A leucine at the end of a short helix juts from the surface of our target, a response regulatory domain-containing protein from Streptomyces. Around it sits a helical minibinder of 94 residues.

Target sequence: MPVDHRAARALRVLLEPPNPALALQLGLQPDIEVVRDPMARPAVALVEELAAVTALLADDPECRVLVLTGSAHPGLAEAALAAGAAGLVLRDGPVEELADSIRRASMGETVVDPALG

Starting binder: SRRAKIEKLKKMSEEELVEAFRYFGENMGAKRFLKNIDILLDEGGDKPPFGLGDPEEEEGEKRLAAILADPEARAFLFQPERVLLIIEAVQRSQ

Here is the predicted structure of the unmutated complex.
Amino acid sequence: MPVDHRAARALRVLLEPPNPALALQLGLQPDIEVVRDPMARPAVALVEELAAVTALLADDPECRVLVLTGSAHPGLAEAALAAGAAGLVLRDGPVEELADSIRRASMGETVVDPALG
Amino acid sequence: SRRAKIEKLKKMSEEELVEAFRYFGENMGAKRFLKNIDILLDEGGDKPPFGLGDPEEEEGEKRLAAILADPEARAFLFQPERVLLIIEAVQRSQ
Repeated sequence: MPVDHRAARALRVLLEPPNPALALQLGLQPDIEVVRDPMARPAVALVEELAAVTALLADDPECRVLVLTGSAHPGLAEAALAAGAAGLVLRDGPVEELADSIRRASMGETVVDPALG
Repeated sequence: SRRAKIEKLKKMSEEELVEAFRYFGENMGAKRFLKNIDILLDEGGDKPPFGLGDPEEEEGEKRLAAILADPEARAFLFQPERVLLIIEAVQRSQ
């Protein structure tokens, strides 16, 4: 650790597409920094389309990708995982629960909201 | 902590806050978003330099856009403690 790392262990999170309202809310979490540039090597990406999972993983295979959905759809969780996503979470749920899913995904867990799976 | 959130909000650009507020209006409806702000400011005894009226939804969208285009309105709304209270109000309404 070449610099004082006690202050900077924030999880870098990308939103695709950009979502300034969600970015503001997530950015208030003490351990989350929302980044705008996929070249910033985000630990976790939140996407709204399955095609974005494939595209992001082609560029950064180590990125953990969570698919955001507004509602449960039959087979969506299976399709997301088959595309290589780390999970499927509700877009419009409490921000604290979304932040927890981000943390778990960053630690290597597969995260599927029980309401969706 | 609340203080830590305020410090993070102080670091945000005005452009980021405008975009976020626009998205709040799109996500929950401009009329509803402005109503939440109006209630919050009334509870705090704050008097904004602009009208937050509650007409029809089309008027709400125009009102929000005008507020976000006005530098004096932005200076009033984008005080970090006020932004945090607005975010908390939005989260309670979800």

That leucine is the target's Leu28, which shares its helix with Pro20, Ala21, Leu24, Gln25 and Gly27. The binder's first helix lies at the Leu28 end, its second covers the Pro20 end, and its sixth comes alongside.

Nothing here is measured in a lab: both the structures and the effect of each change are computed predictions. Each round makes replacements in the reference, the best design so far, and is judged against it.

Round 1 pairs Phe24Val, in the binder's second helix, with Ile87Val, in its sixth. The phenylalanine rests on target Ala21, Leu24 and Gln25, the isoleucine on Leu24 and Leu28. The pair is predicted to strengthen binding and enters the reference. Both valines touch less, but binder Lys5 gains a salt bridge to target Glu96, and binder Tyr23 a hydrogen bond to target Asn19. Smaller side chains may let the binder settle differently, though neither can be credited alone.

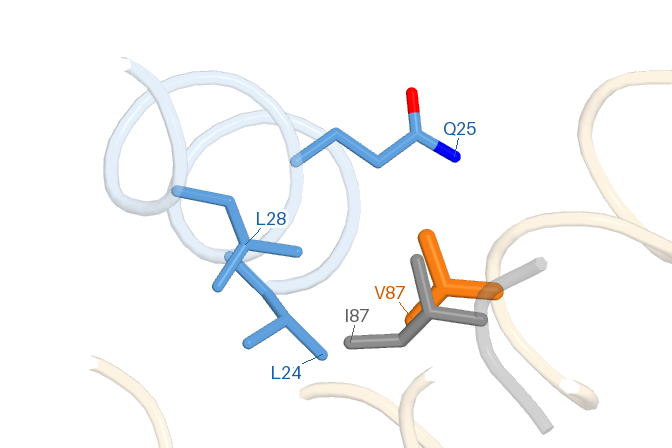
Ile87Val beside target Leu24, Gln25 and Leu28, with the old side chain gray, the new one orange and the target's residues blue. The close-ups each come from a single predicted structure, whose polar contacts are dashed; the text goes by what most predictions agree on, which may be fewer bonds.

Round 2 tries Leu9Glu in the first helix and Leu84Lys in the sixth. Leu9 leans on target Leu28, which Leu84 only grazes. The complex is predicted to be greatly destabilized, and no reliable binding arrangement emerges. Charges are probably costly beside this greasy patch, and may also disturb the binder's fold.

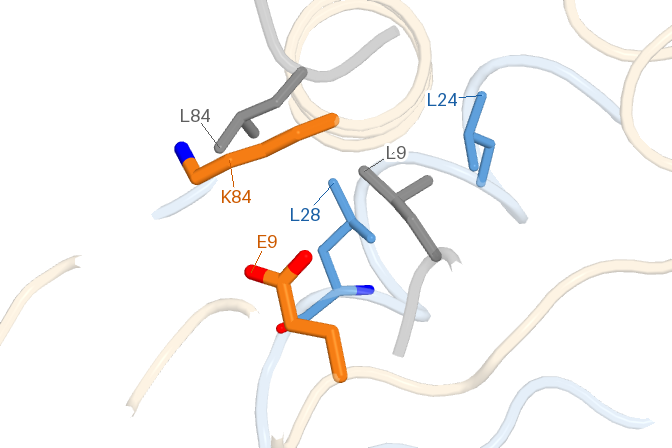
Leu9Glu and Leu84Lys, overlaid on the reference pose, near target Leu24 and Leu28.

Round 3 combines Ala20Ile with Leu84Tyr. The second-helix alanine nestles against target Pro20 and Leu24, while the leucine skims Leu28. Predicted binding weakens sharply, leaving the binder's placement uncertain. Both replacements add bulk, so crowding is plausible.

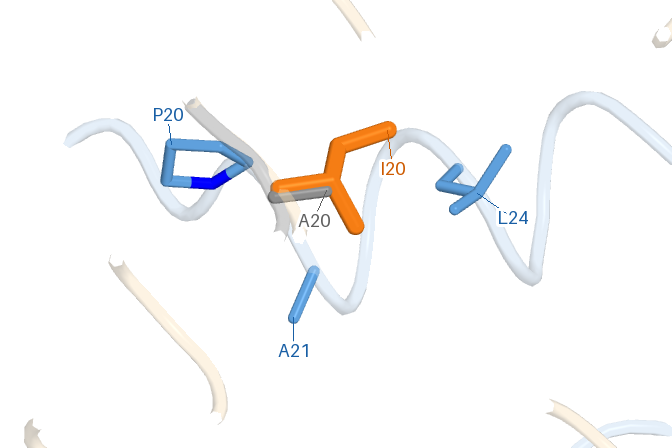
Ala20Ile, overlaid on the reference pose, with target Pro20, Ala21 and Leu24.

Round 4 makes one replacement, Lys8His. This first-helix lysine lies across target Leu28 and hydrogen bonds to the backbone of Gly27, Gln29 and Ile32. The change is predicted to weaken binding severely. The binder shifts, with histidine touching target Gly27 and bonding to the backbone of Ala23. Helix ends expose carbonyl oxygens that suit a lysine's positive tip, and histidine probably lacks the reach and charge to substitute.

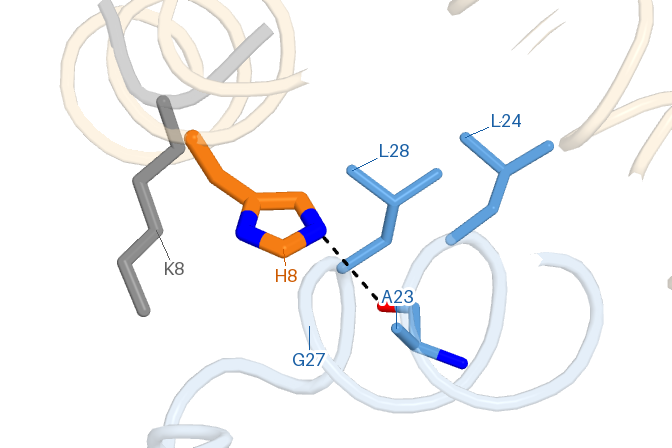
Lys8His, with the old binder overlaid on the new pose, near target Ala23, Gly27 and Leu28.

In round 5, Lys8Val replaces the same lysine, and Met12Leu alters a loop residue touching target Leu24 and Gly27. Together they are predicted to destabilize the complex heavily. There is no dependable pose to inspect, but valine's side chain cannot hydrogen bond, which may contribute.

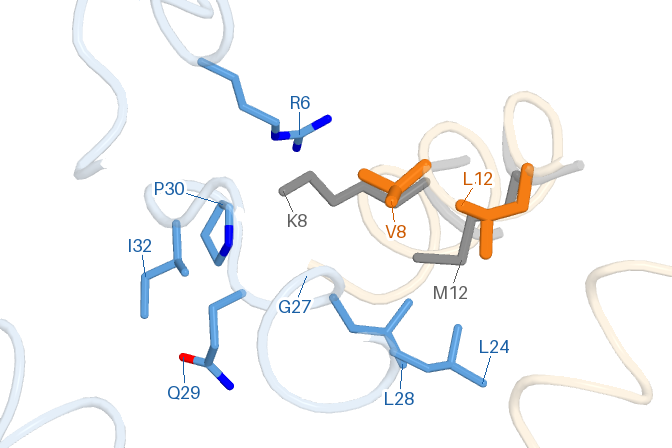
Lys8Val and Met12Leu with target Leu24, Gly27, Leu28 and Gln29.

Round 6 brings Lys8Met and Leu84Glu, at positions that respectively cover and brush target Leu28. Binding is predicted to be far weaker, and the binder finds no convincing position. Methionine offers length without a charged tip, although the added glutamate could also be responsible.

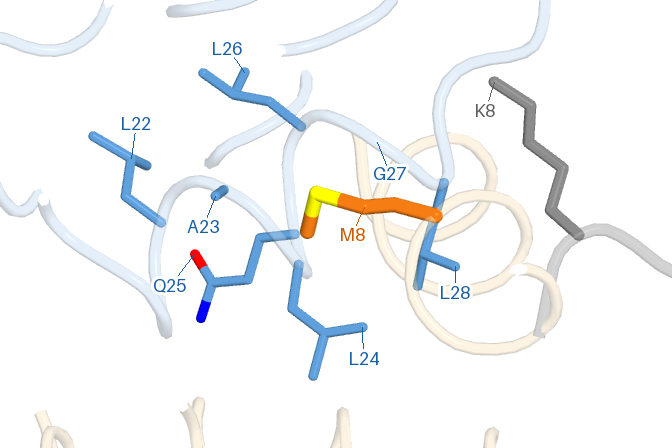
Lys8Met, overlaid on the reference pose, along target Leu22 through Leu28.

Round 7 changes the first helix with Lys5Phe and Leu9Gln. Both original residues touch target Leu28, and the lysine also pairs with Glu96. The prediction is a much less stable complex. Phenylalanine keeps the Leu28 contact without the salt bridge, while glutamine hardly reaches that leucine. Thinner hydrophobic cover at binder position 9 is one possible cause.

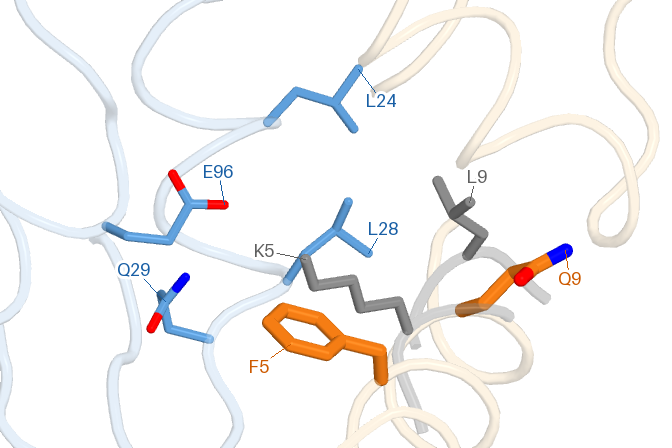
Lys5Phe and Leu9Gln near target Leu24, Leu28 and Glu96.

Round 8 tests Tyr23Ser in the second helix, where tyrosine hydrogen bonds to target Asn19 and lies over Asn19, Pro20 and Ala21. The replacement is predicted to stabilize the complex and is carried forward. Serine still touches Pro20 and Ala21 and bonds to the Ala21 backbone, though the binder's Lys5 salt bridge disappears. A small hydroxyl-bearing residue probably fits well at the start of the target helix, where backbone amides lack partners.

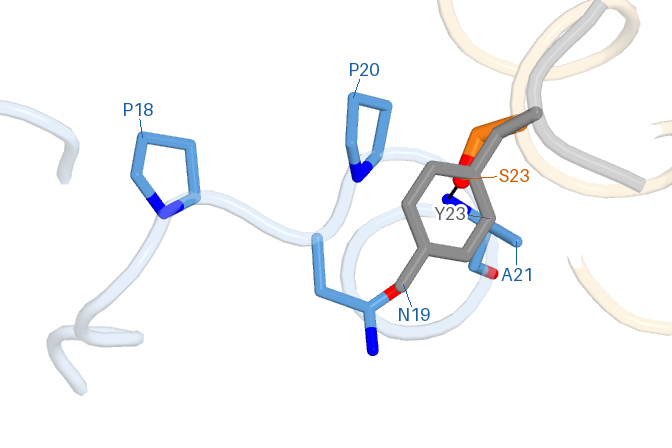
Tyr23Ser beside target Asn19, Pro20 and Ala21.

Round 9 moves to the binder's tail end with Gln91Val and Gln94Leu. Gln91 hydrogen bonds to target Gln25, and Gln94 lightly brushes target Gln25 and Asp92. Predicted binding falls steeply. The valine touches target Ala21 instead, and the leucine has no lasting partner, suggesting that this edge prefers polar side chains.

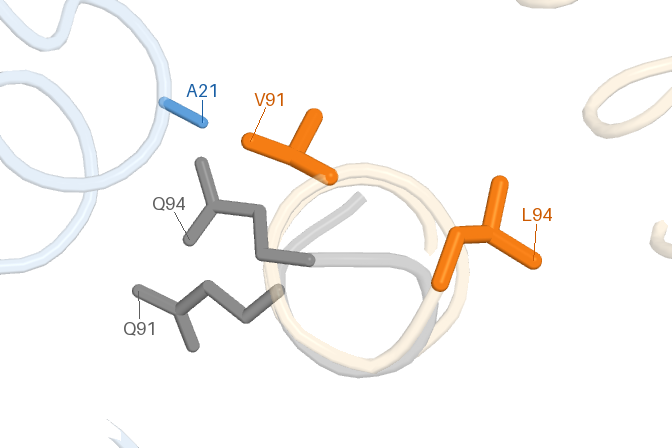
Gln91Val and Gln94Leu, with the old binder overlaid on the new pose, and target Ala21.

Round 10 introduces Ala20Trp where the binder meets target Pro20 and Leu24. This is predicted to weaken binding. Tryptophan keeps Leu24 but trades Pro20 for Ala21, including a backbone hydrogen bond, while binder Val87 loses target Leu28. The large ring may prop the surfaces apart.

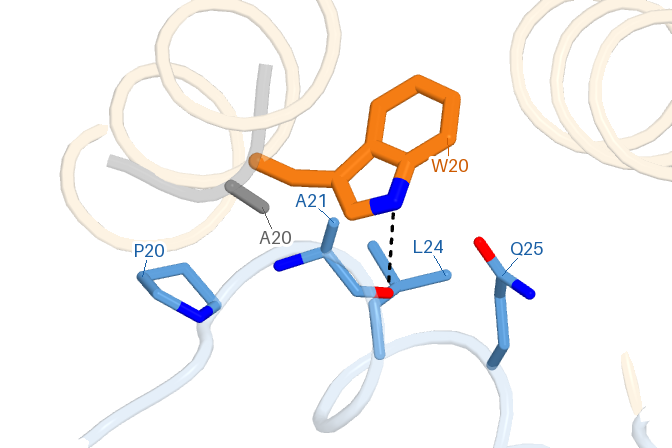
Ala20Trp against target Pro20, Ala21, Leu24 and Gln25.

Round 11 couples Lys8His with Val87Ile. The lysine holds the backbone around target Leu28, and the valine touches Leu24 and Leu28. A large destabilization is predicted. Isoleucine keeps the valine's partners, but histidine again bonds to the target's Ala23 backbone, the pose shifts, and binder Ser23 loses its backbone bond. The resemblance to round 4 points toward the histidine.

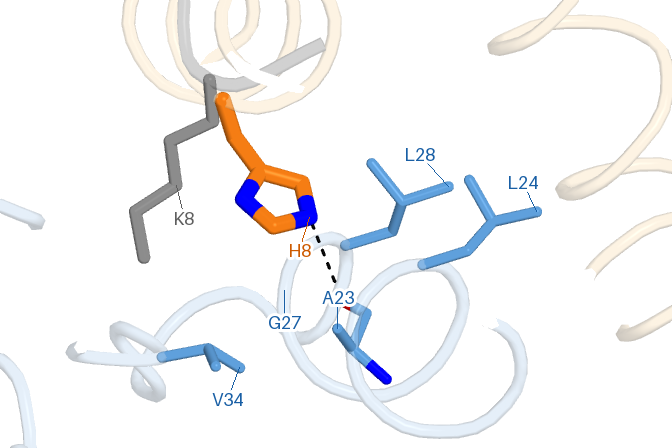
Lys8His, with the old binder overlaid on the new pose, among target Ala23, Leu24, Gly27 and Leu28.

Round 12 applies Lys5Ile and Val87Phe. Both old side chains contact target Leu28, and the valine also meets Leu24. The variant is predicted to bind much more weakly. Phenylalanine lands on target Leu24 and Gln25, the binder moves, and its Lys8 lets go of target Gly27, Leu28 and Gln29. Extra bulk may dislodge that lysine from a distance.

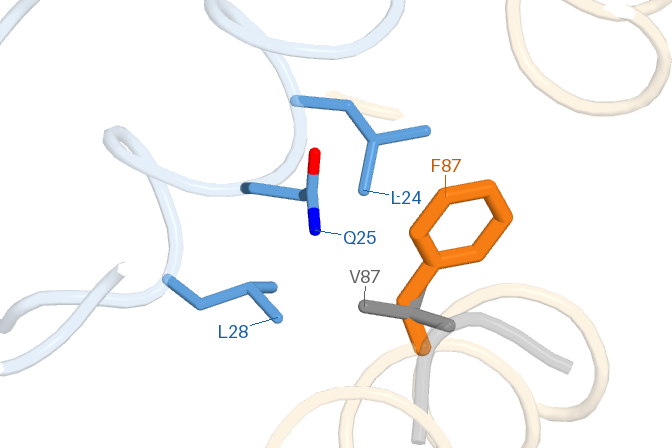
Val87Phe with target Leu24, Gln25 and Leu28.

Round 13 joins Val24Phe to Leu40Gly. The valine touches target Ala21, while the leucine, in the third helix, has no consistent target contact. The combination is predicted to strengthen binding and becomes the reference. The restored phenylalanine spans target Ala21 and Gln25, and binder Ser23 and Asn27 gain hydrogen bonds to target Asn19, although binder Lys8 loses target Ile32. Fuller packing is a reasonable explanation, but the glycine's share is unknown.

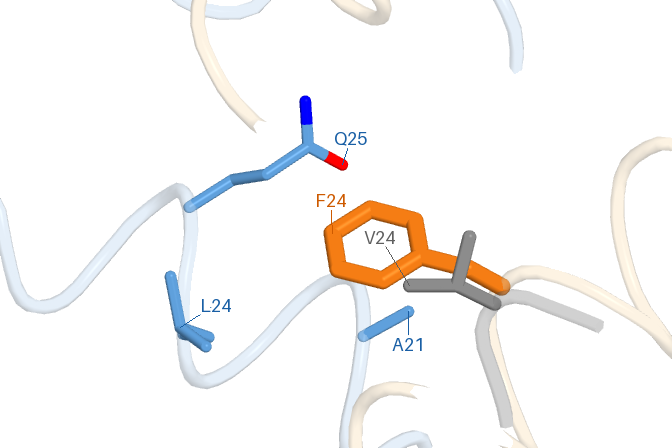
Val24Phe beside target Ala21, Leu24 and Gln25.

Round 14 makes Gly60Ala and Leu77Ile in the fourth and fifth helices, where neither residue steadily touches the target. Predicted binding is essentially unchanged, so the reference stays. The new side chains also lie off the interface, which probably explains the indifference.

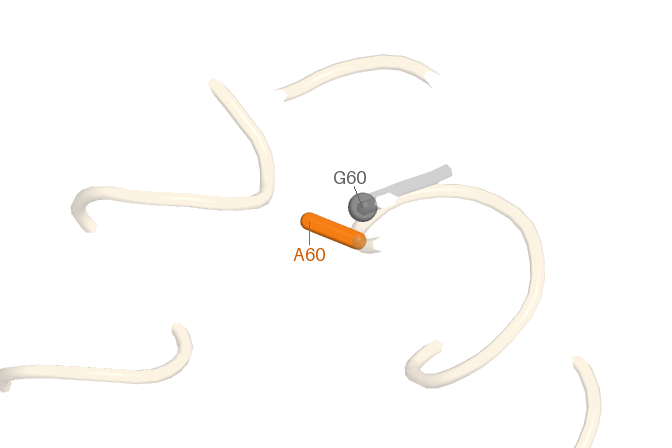
Gly60Ala, with no target residue close enough to draw.

Round 15 offers Ala4Leu, at a first-helix position without a regular target partner, and Asn27Gln, at a second-helix position bonded to target Asn19. The complex is predicted to be about as stable as before, and neither is kept. Leucine reaches target Pro30 and glutamine preserves the Asn19 bond, while gains and losses elsewhere may cancel.

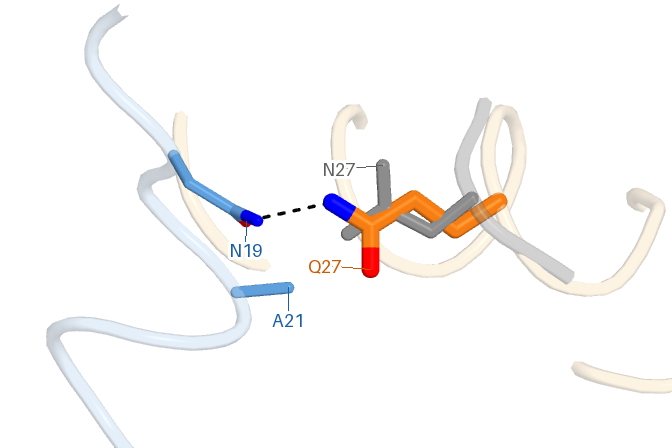
Asn27Gln near target Asn19 and Ala21.

Round 16 tests Phe24Val with Gln91Arg. The ring lies on target Ala21 and Gln25, and the glutamine now touches target Val95. These replacements are predicted to destabilize the complex greatly. Without a trustworthy pose, lost ring packing and a poorly accommodated arginine both remain possible causes.

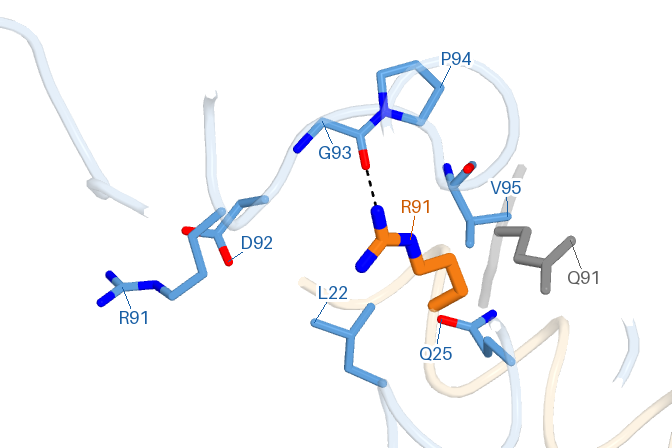
Gln91Arg with target Gln25, Asp92 and Val95.

Round 17 combines Lys8Val and Ala20Phe. The lysine bonds to the target backbone at Gly27 and Gln29, and the alanine sits against target Pro20 and Leu24. Much weaker binding is predicted. Valine still touches target Leu28 and phenylalanine retains the alanine's partners, but the backbone bonds vanish. Their loss and added crowding could both matter.

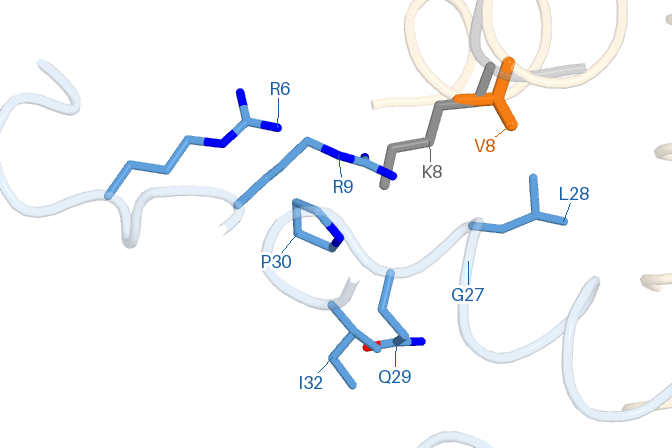
Lys8Val near target Gly27, Leu28, Gln29 and Ile32.

Round 18 isolates Phe24Ile, replacing the ring over target Ala21 and Gln25. It is predicted to weaken binding. Isoleucine reaches only Ala21, and binder Ser23 and Asn27 lose their bonds to target Asn19. The ring seems to help seat this helix, though perhaps only in this setting: round 1 accommodates valine, with Tyr23 present and Ile87Val arriving alongside.

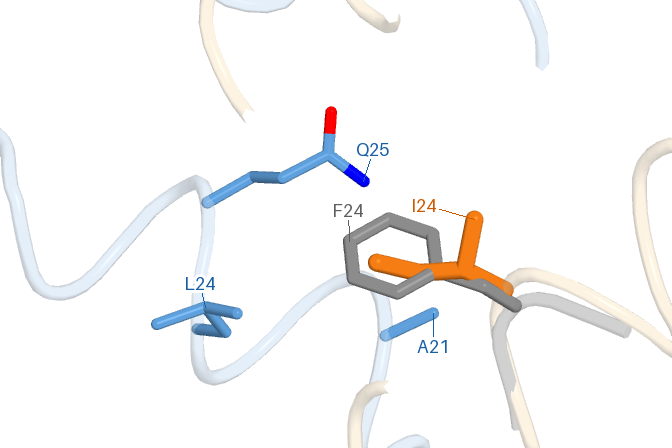
Phe24Ile against target Ala21, Leu24 and Gln25.

Round 19 places Met12Tyr in the binder loop touching target Leu24. Predicted stability holds about level, and the reference is retained. Tyrosine keeps that contact while binder Val87 loses it, so the loop appears to have room for a ring without profiting from one.

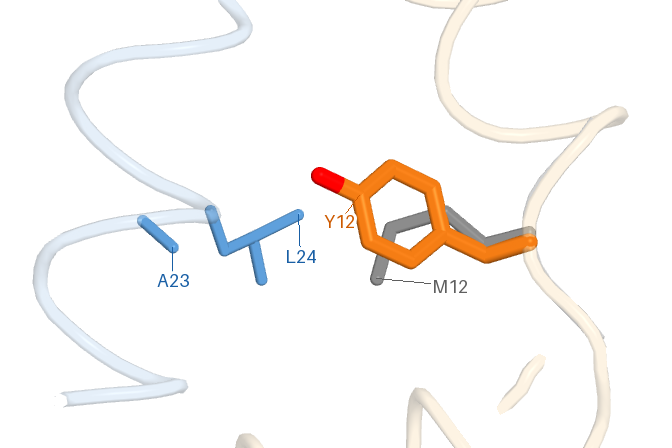
Met12Tyr beside target Ala23 and Leu24.

The best design overall comes from round 13 and is predicted to bind far more strongly than the start. It carries Tyr23Ser, Leu40Gly and Ile87Val, with Phe24 back in place.

Final binder: SRRAKIEKLKKMSEEELVEAFRSFGENMGAKRFLKNIDIGLDEGGDKPPFGLGDPEEEEGEKRLAAILADPEARAFLFQPERVLLIVEAVQRSQ

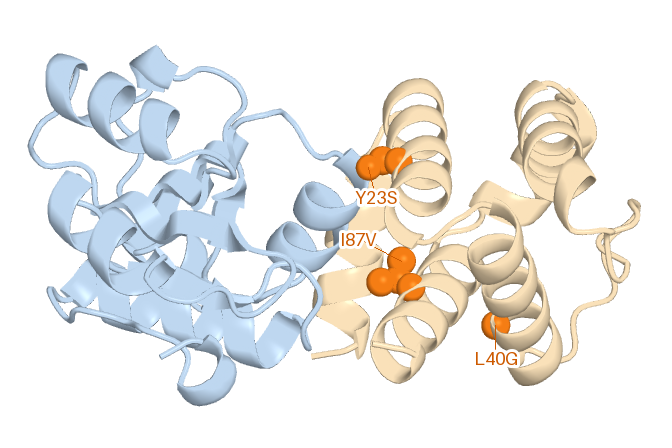
The whole final complex, with the target pale blue, the binder pale orange and side chains that differ from the start as orange spheres.

For this target, the predictions favor a binder that covers the hydrophobic face of the Pro20 to Leu28 helix and hydrogen bonds at both ends. At one end, binder position 8 needs lysine's long, positive side chain to reach the backbone of target Gly27 and Gln29. At the other, a small serine at binder position 23 meets the target's Ala21 backbone and Asn19, helped by an amide side chain at position 27.

Between them, the favored binder has a nonpolar Leu9 over the target's leucines, a tiny Ala20 against target Pro20 and Leu24, a compact Val87 and, alongside Ser23, an aromatic Phe24. Its Gln91 and Gln94 suit the edge near target Gln25, while its positions 4, 12, 60 and 77 tolerate the changes tried.

The clearest things to avoid are replacing binder Lys8 and enlarging Ala20. Polar or charged residues at binder positions 9 and 84, a ring at 87, and replacements of Lys5 or Gln91 also accompany much weaker predicted binding, though that evidence comes only from paired changes.